# Antibody Fv substitutions against a DUF7693 domain-containing protein

Target, a DUF7693 domain-containing protein: MTHRRSPNARDVYQCLRNVALGVHHLEVAARRDGGLIDVGIQGWQLTLALDTEGLAHCVRCQAPDGEQAGLEHWQRYGTNPADLLSLWERTQLERLLAP

Starting antibody Fv: VH: QVQLQQSGPRLVRPSQTLSLTCAISGDSVSNSKVAWSWIRQSPSRGLEWLGRTLYKSSWINDYAVSVKSRITVNPDTSRNQFTLQLNSVTPEDTALYYCARLPLTEDELPFDYWGQGTLVTVSS VL: QSALTQPASVSGSPGQSITISCTGTSSDDIDDRDLSWYQQHPDKAPKVLLYDVSKRPSGVSSRFSGSKSGNTASLTISGLQAEDQADYHCSSWAGSTTYVFGGGTKLTVL

The predicted pose of the binder on its target:
Amino acid sequence: MTHRRSPNARDVYQCLRNVALGVHHLEVAARRDGGLIDVGIQGWQLTLALDTEGLAHCVRCQAPDGEQAGLEHWQRYGTNPADLLSLWERTQLERLLAP
Amino acid sequence: QVQLQQSGPRLVRPSQTLSLTCAISGDSVSNSKVAWSWIRQSPSRGLEWLGRTLYKSSWINDYAVSVKSRITVNPDTSRNQFTLQLNSVTPEDTALYYCARLPLTEDELPFDYWGQGTLVTVSS
Amino acid sequence: QSALTQPASVSGSPGQSITISCTGTSSDDIDDRDLSWYQQHPDKAPKVLLYDVSKRPSGVSSRFSGSKSGNTASLTISGLQAEDQADYHCSSWAGSTTYVFGGGTKLTVL
Repeated sequence: MTHRRSPNARDVYQCLRNVALGVHHLEVAARRDGGLIDVGIQGWQLTLALDTEGLAHCVRCQAPDGEQAGLEHWQRYGTNPADLLSLWERTQLERLLAP
Repeated sequence: QVQLQQSGPRLVRPSQTLSLTCAISGDSVSNSKVAWSWIRQSPSRGLEWLGRTLYKSSWINDYAVSVKSRITVNPDTSRNQFTLQLNSVTPEDTALYYCARLPLTEDELPFDYWGQGTLVTVSS
Repeated sequence: QSALTQPASVSGSPGQSITISCTGTSSDDIDDRDLSWYQQHPDKAPKVLLYDVSKRPSGVSSRFSGSKSGNTASLTISGLQAEDQADYHCSSWAGSTTYVFGGGTKLTVL
């Protein structure tokens, strides 16, 4: 019997990739101190961190089924969802995240 | 075939630095699909992960909270090895120390290759 | 104290089956992608016995099987043999910045 599992970096990357490609829309729910932006994408809830160089990483997520993951979970594999984005995909997302 | 060969002293005085080396053959310390780890084993604590180094465009180090203030793991690409430095040791650091390879790809074996182990005694 | 709890020892007779448990805390779920078991004979390094809860590496006997229910994983060894006498460790990524191991279980084959 399978059990629920936390979203991995690739699951969240695929969510972000669909936004970069224009397949899904990104809605900004909040902009918080420290460059944090809460966004919604097709039932996903993500917190993204931006710095002076652009999109730095995804801090945490909740999948549509309610499963959650964050930086500590993805660190097992030495990666973050944002690290999987191509330069082009990252650029598209940064434009959408700009105020 | 990947092999990990450990070296370093077996006796260290309290307050000194414990230094161990793990030489790698059959893989590269800069292989971005794996992390290079140190794990120790004692009767009172069992197996205890200490930390790792890994290369993803740059070197990343992760350390266990219990030793974070005292540990450094350093890669050496020219000798294809990585080292453990544990500062300010006490007798509680007496343990059998292992280096181990940790694949970073899902669905691969975790800690699939281990060194032979080095028993380090910390005492006066 | 380990975040993964194992019995300190178990025993069985040749031909019998035994089960070794590995339980996480109620606040730390075990992720099946990170749950593994290691067999360790005296004076040897641990060897991966199972990964991803129940997957066997090439060369590991089908007598070793794994399962997980809730926050408890189980290693089952069927048809016990003398060479199964060893220490058994579970491990998982704890959802923090550390890998964790269980305290280990010494299996004695009577």

All structures and outcomes here are computed predictions about the interface, and none has been checked by experiment.

## Light-chain contacts around target R76

Round 1 makes the substitution light W93->E in CDR-L3 (each chain is numbered sequentially). The tryptophan lies against target Q75 and R76 and hydrogen-bonds to the backbone of target E72. The change is predicted to be very harmful. No reliable binding pose emerges, probably because glutamate cannot supply the broad surface or hydrogen-bond donor of the indole ring. The starting design remains the baseline, the best design so far.

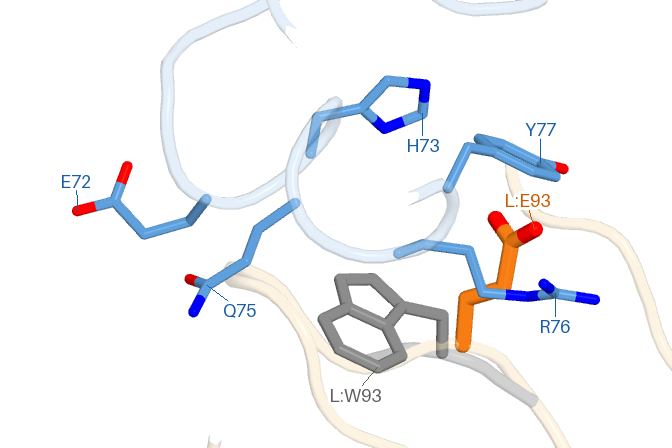
Light W93->E is overlaid on the baseline pose, with the old side chain gray, the new one orange and target E72, H73, Q75, R76 and Y77 blue. Each close-up shows one of several predicted models, with close polar atoms joined by dashes; the discussion ignores those that don't recur across predictions.

Round 2 tests light D34->S in CDR-L1, where the aspartate forms a salt bridge with target R76 and a hydrogen bond with target Y77. This is predicted to weaken binding. The variant cannot be placed with confidence, and a short, neutral serine is presumably a poor partner for the arginine's charge.

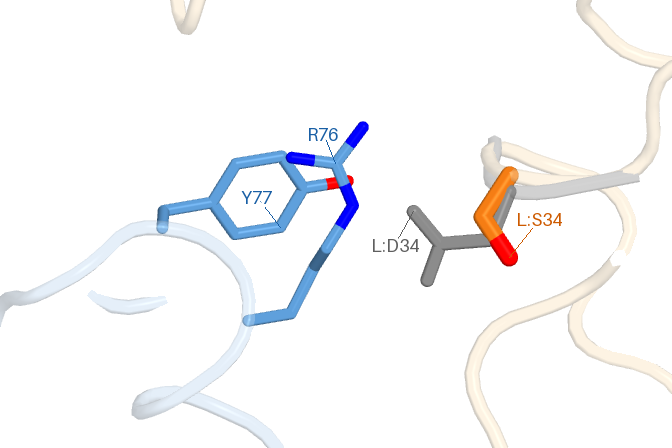
Light D34->S is overlaid on the baseline pose beside target R76 and Y77.

## CDR-H3 at target Y77

In round 3, heavy L104->F replaces a leucine that rests on target Y77. The substitution is predicted to be harmful, and the pose becomes uncertain. Since phenylalanine is also hydrophobic, the difficulty may be its larger, flatter shape.

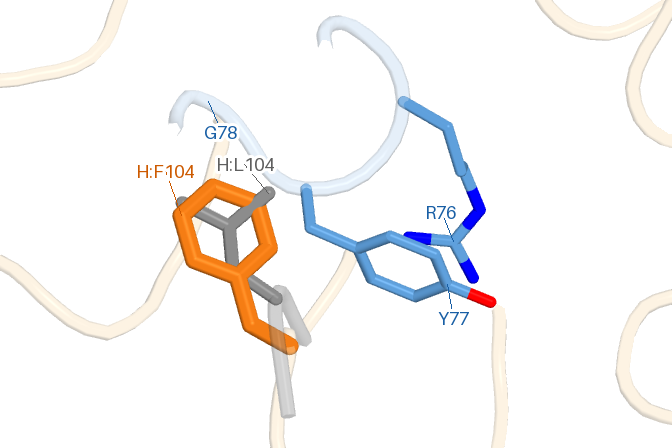
Heavy L104->F is superposed on the baseline pose with target R76, Y77 and G78.

Round 4 changes the same contact with target Y77 through heavy L104->T, which is predicted to weaken binding greatly. Again there is no dependable pose. Threonine is shorter and more polar than leucine and likely covers the tyrosine ring poorly.

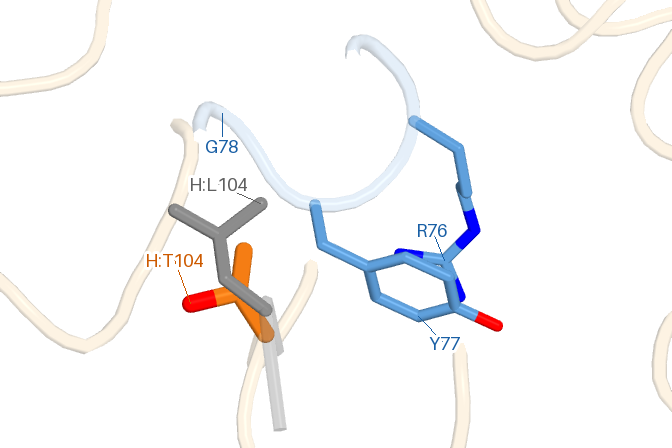
Heavy L104->T is superposed on the baseline pose with target R76, Y77 and G78.

## The rim near target G78 and Q75

Round 5 introduces heavy L54->Y in CDR-H2, where the leucine only grazes target G78. It is predicted to be helpful and enters the baseline. The tyrosine settles against G78, plausibly because glycine leaves its backbone open to a flat ring. Elsewhere, heavy K56 gains a hydrogen bond to the target Y77 backbone, light D34 loses its bond to Y77, and heavy R52 moves near the similarly charged target R76.

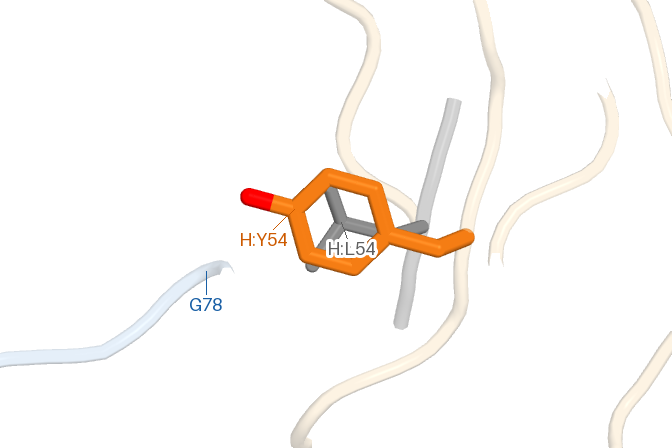
Heavy L54->Y is shown with target G78.

Round 6 makes light T98->L in CDR-L3, at a threonine with no consistent target contact. Predicted to strengthen binding, it is carried forward alongside heavy Y54. The leucine just brushes target Q75, and heavy framework residue D62 now presses against that glutamine too. A better-seated loop could be responsible, but such slight contact explains little.

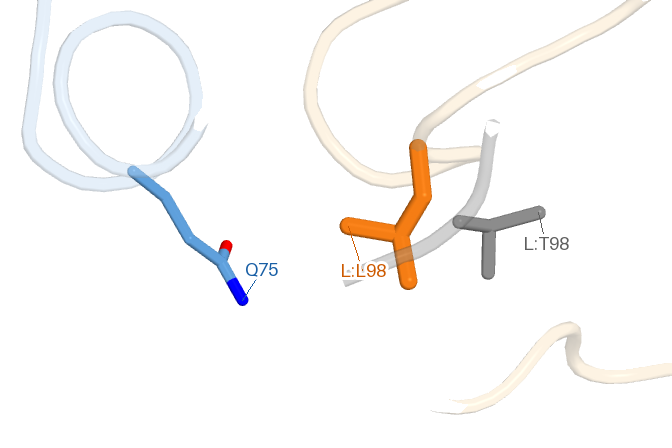
Light T98->L is shown with target Q75.

## Side chains surrounding target R76

Round 7 applies light W93->T to the tryptophan spanning target E72, Q75 and R76. Binding is predicted to weaken sharply. Threonine scarcely reaches E72 and R76, and heavy D62 loses its packing against Q75. New contacts with target R4, S6 and G78 apparently cannot compensate. Together with round 1, this suggests that the site needs the large ring.

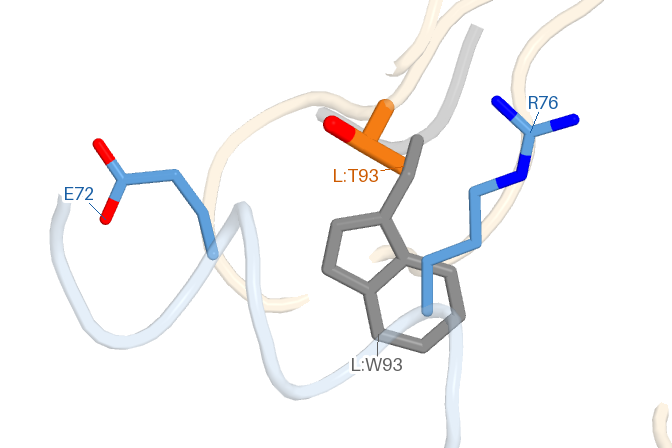
Light W93->T is shown with target E72 and R76, with the earlier binder overlaid on the new pose.

In round 8, light Y99->F removes the hydroxyl from a CDR-L3 tyrosine that lies against target R76. The substitution is predicted to be harmless but brings no gain, so the baseline keeps tyrosine. Phenylalanine preserves the packing, although heavy L102 loses its own contact with R76. The ring seems to matter more than the hydroxyl, as expected where an aromatic face meets an arginine.

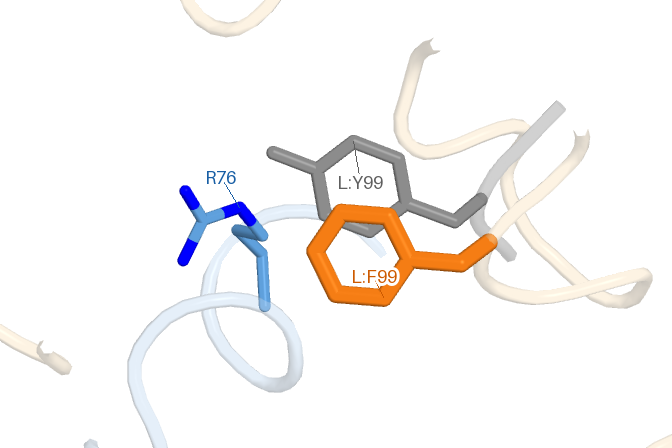
Light Y99->F is shown with target R76.

Round 9 tests heavy P110->W in CDR-H3, where the proline makes only glancing contact with target R76. It is predicted to be severely harmful. The tryptophan finds no stable partner on the target, and heavy K56 and D62 lose their hydrogen bonds to target Y77 and Q75. Heavy D107 does gain a salt bridge with target R5. Exchanging a rigid proline for a bulky residue may reshape the loop and disturb its neighbors.

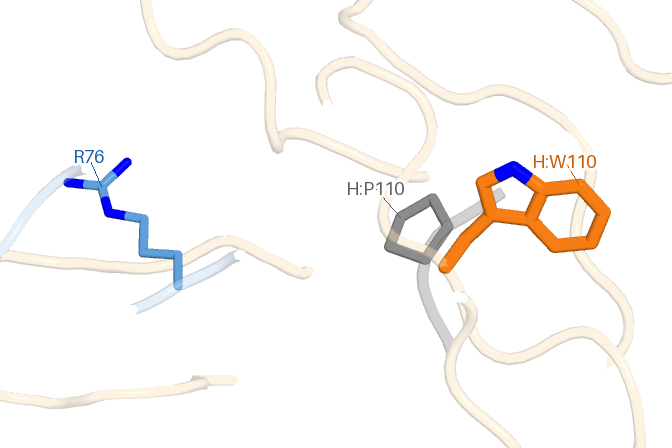
Heavy P110->W is shown with target R76.

Round 10 makes heavy R52->Y in CDR-H2. This arginine hydrogen-bonds to the backbone of target Q75 and R76, despite lying near the positive charge of R76. The change is predicted to weaken binding greatly, and no trustworthy pose results. Tyrosine probably cannot reproduce those bonds, which appear to outweigh any charge repulsion.

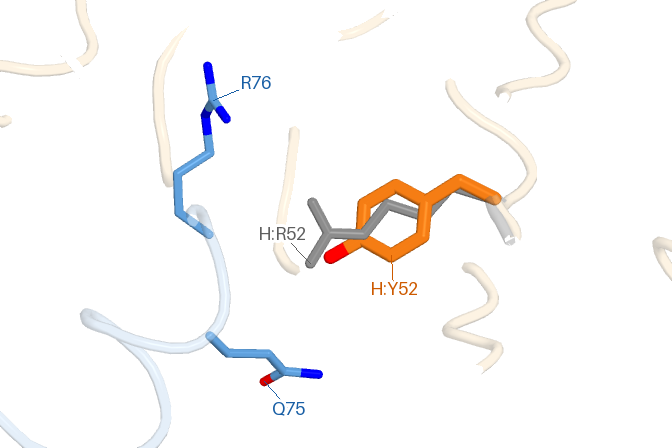
Heavy R52->Y is overlaid on the baseline pose beside target Q75 and R76.

## The periphery of CDR-L1

In round 11, light D28->V replaces an aspartate that has no lasting contact with the target. The substitution is predicted to be helpful and joins heavy Y54 and light L98 in the baseline. Valine makes no lasting contact either, but light D32 gains a hydrogen bond to target S6 while approaching the like charge of target E67. The benefit may come indirectly from loop shape, though the contacts do not settle this.

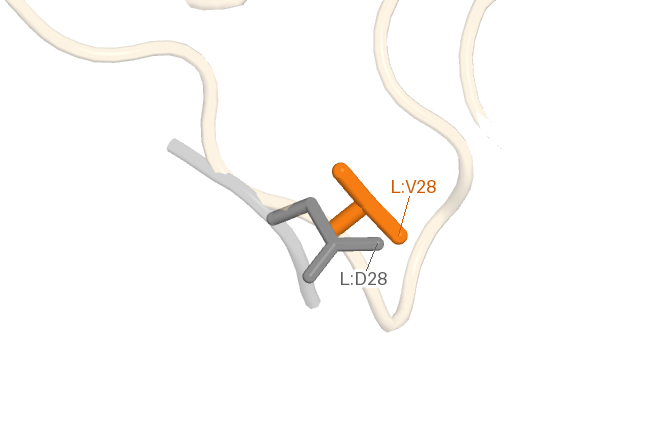
Light D28->V is shown with no target residue near enough to draw.

## The CDR3 loops at target R76 and Y77

Round 12 uses heavy L104->D to put a charge where leucine covers target Y77. This is predicted to be very harmful. The complex has no well-defined pose, likely because aspartate offers little nonpolar surface and is costly to shield from water.

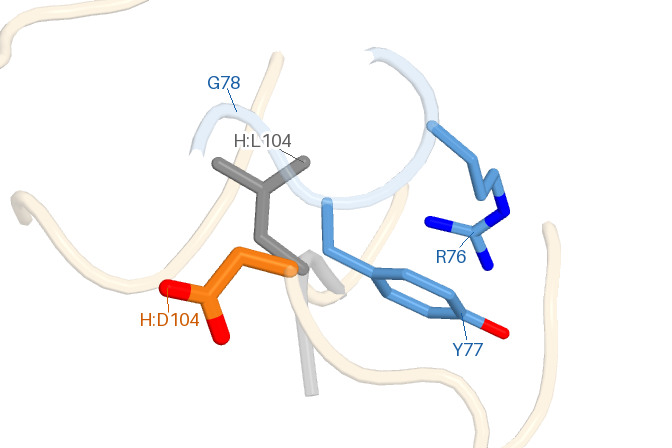
Heavy L104->D is overlaid on the baseline pose with target R76, Y77 and G78.

Round 13 introduces light Y99->K. In the current baseline, the tyrosine both lies against target R76 and hydrogen-bonds to it. Lysine is predicted to weaken binding severely. It holds no regular target contact, the pose shifts, and heavy D62 and L102 lose interactions with target Q75 and R76, although other hydrogen bonds form. Losing the ring while adding a positive charge near the arginine is a plausible cause.

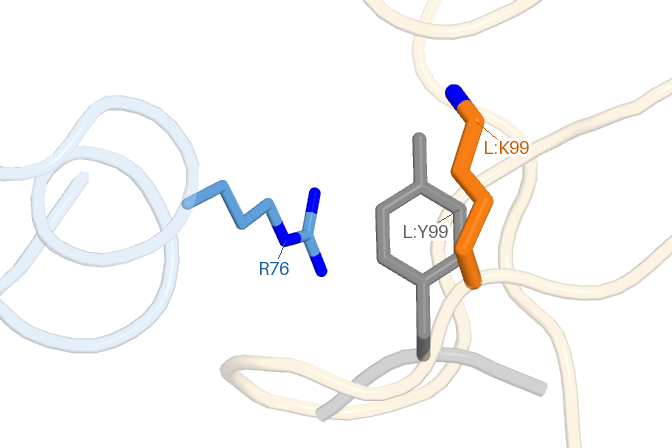
Light Y99->K is shown with target R76.

Round 14 tests heavy L102->Y at a CDR-H3 leucine that flanks target R76. The substitution is predicted to be harmful. Tyrosine hydrogen-bonds to R76, but the leucine's packing and the backbone hydrogen bond from heavy P103 to R76 are lost. Light D29 and D31 gain salt bridges with target R4, which seemingly do not offset a poorer fit around R76.

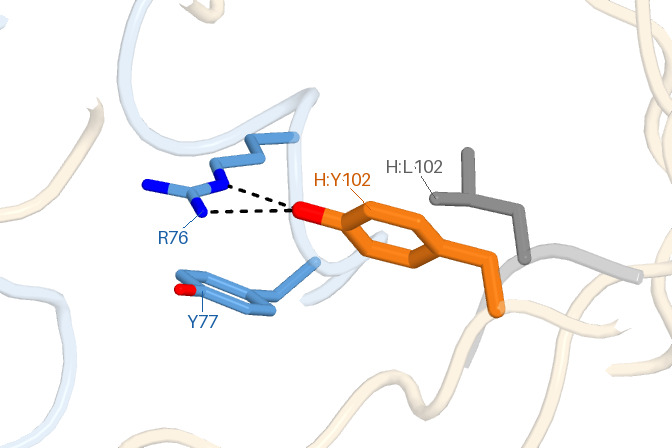
Heavy L102->Y is shown with target R76 and Y77.

In round 15, heavy L104->W enlarges the side chain resting on target Y77. It is predicted to be highly harmful, leaving no credible pose. The indole may be too bulky. With phenylalanine, threonine and aspartate also disfavored, the position appears to select for both the size and the nonpolar character of leucine.

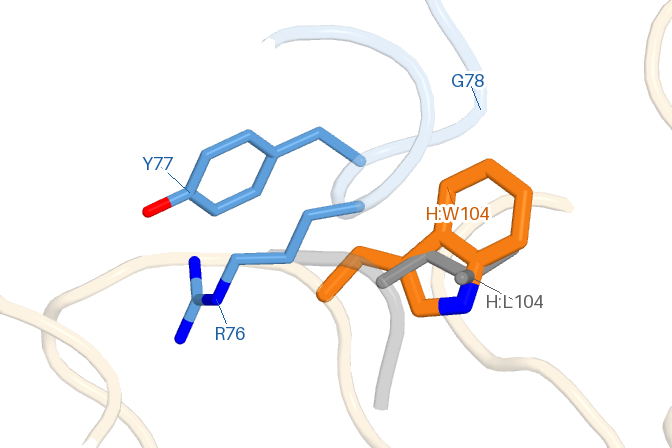
Heavy L104->W is superposed on the baseline pose with target R76, Y77 and G78.

## CDR-L1 at the target's N-terminal loop

Round 16 reverses a charge with light R33->E. The arginine lies along target R5 and N8, hydrogen-bonds to the target S6 backbone and forms a salt bridge with target D11. Its charge also sits close to that of R5. The reversal is predicted to weaken binding. Glutamate keeps the R5 packing and the S6 bond but loses N8 and D11, and light D32 loses its hydrogen bonds to R5 and S6. These losses probably exceed any relief from repulsion.

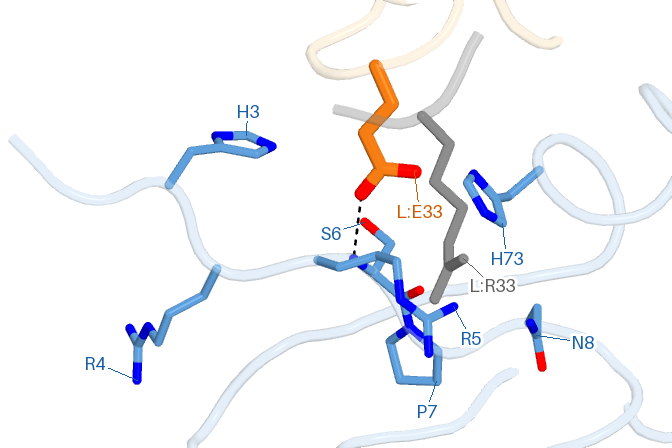
Light R33->E is shown with target residues H3 through N8 and H73.

## The edge of CDR-H3

Round 17 makes heavy T105->I at a threonine that only skims target Y77. The substitution is predicted to be harmless, with no clear benefit, and is not retained. Isoleucine touches Y77 just as lightly, so its added nonpolar surface seems to go unused.

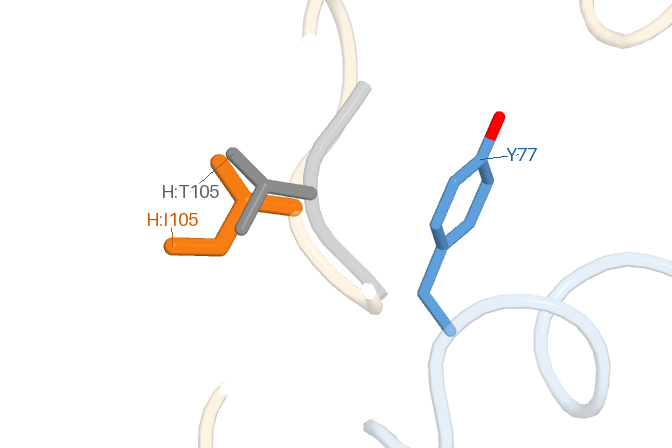
Heavy T105->I is shown with target Y77.

## The interface as a whole

The best design is the baseline from round 11, carrying heavy L54->Y, light T98->L and light D28->V. Together these substitutions are predicted to strengthen binding greatly over the start, and the interface is modelled with confidence.

Its sequence is: VH: QVQLQQSGPRLVRPSQTLSLTCAISGDSVSNSKVAWSWIRQSPSRGLEWLGRTYYKSSWINDYAVSVKSRITVNPDTSRNQFTLQLNSVTPEDTALYYCARLPLTEDELPFDYWGQGTLVTVSS VL: QSALTQPASVSGSPGQSITISCTGTSSVDIDDRDLSWYQQHPDKAPKVLLYDVSKRPSGVSSRFSGSKSGNTASLTISGLQAEDQADYHCSSWAGSTLYVFGGGTKLTVL

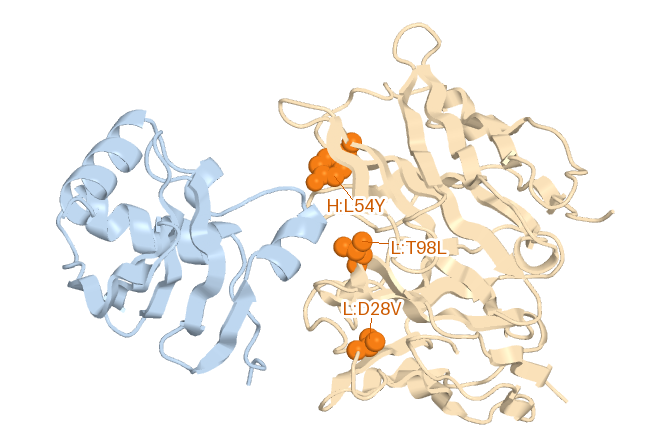
The whole final complex is shown with the target pale blue, the binder pale orange and the side chains that differ from the start as orange spheres.

The predictions favor a binder that closely surrounds target Q75, R76 and Y77. Target R76 is best served by tryptophan at light 93, tyrosine or phenylalanine at light 99, aspartate at light 34 and leucine at heavy 102, with a backbone hydrogen bond from heavy P103. Arginine at heavy 52 holds the adjacent target backbone, and leucine at heavy 104 suits target Y77. At a second patch, arginine is preferred to glutamate at light 33, where it engages the target's N-terminal loop and D11.

The predicted gains lie at the margins: an aromatic ring at heavy 54 against target G78, and aliphatic residues at light 98 and 28, whose effects may be indirect. Heavy 105 accepts either threonine or isoleucine. The predictions argue against removing the rings around target R76, placing lysine beside it, enlarging either heavy L102 or L104, making heavy 104 polar or putting a bulky residue in place of heavy P110. They also favor keeping a well-bonded arginine even when a like charge is nearby.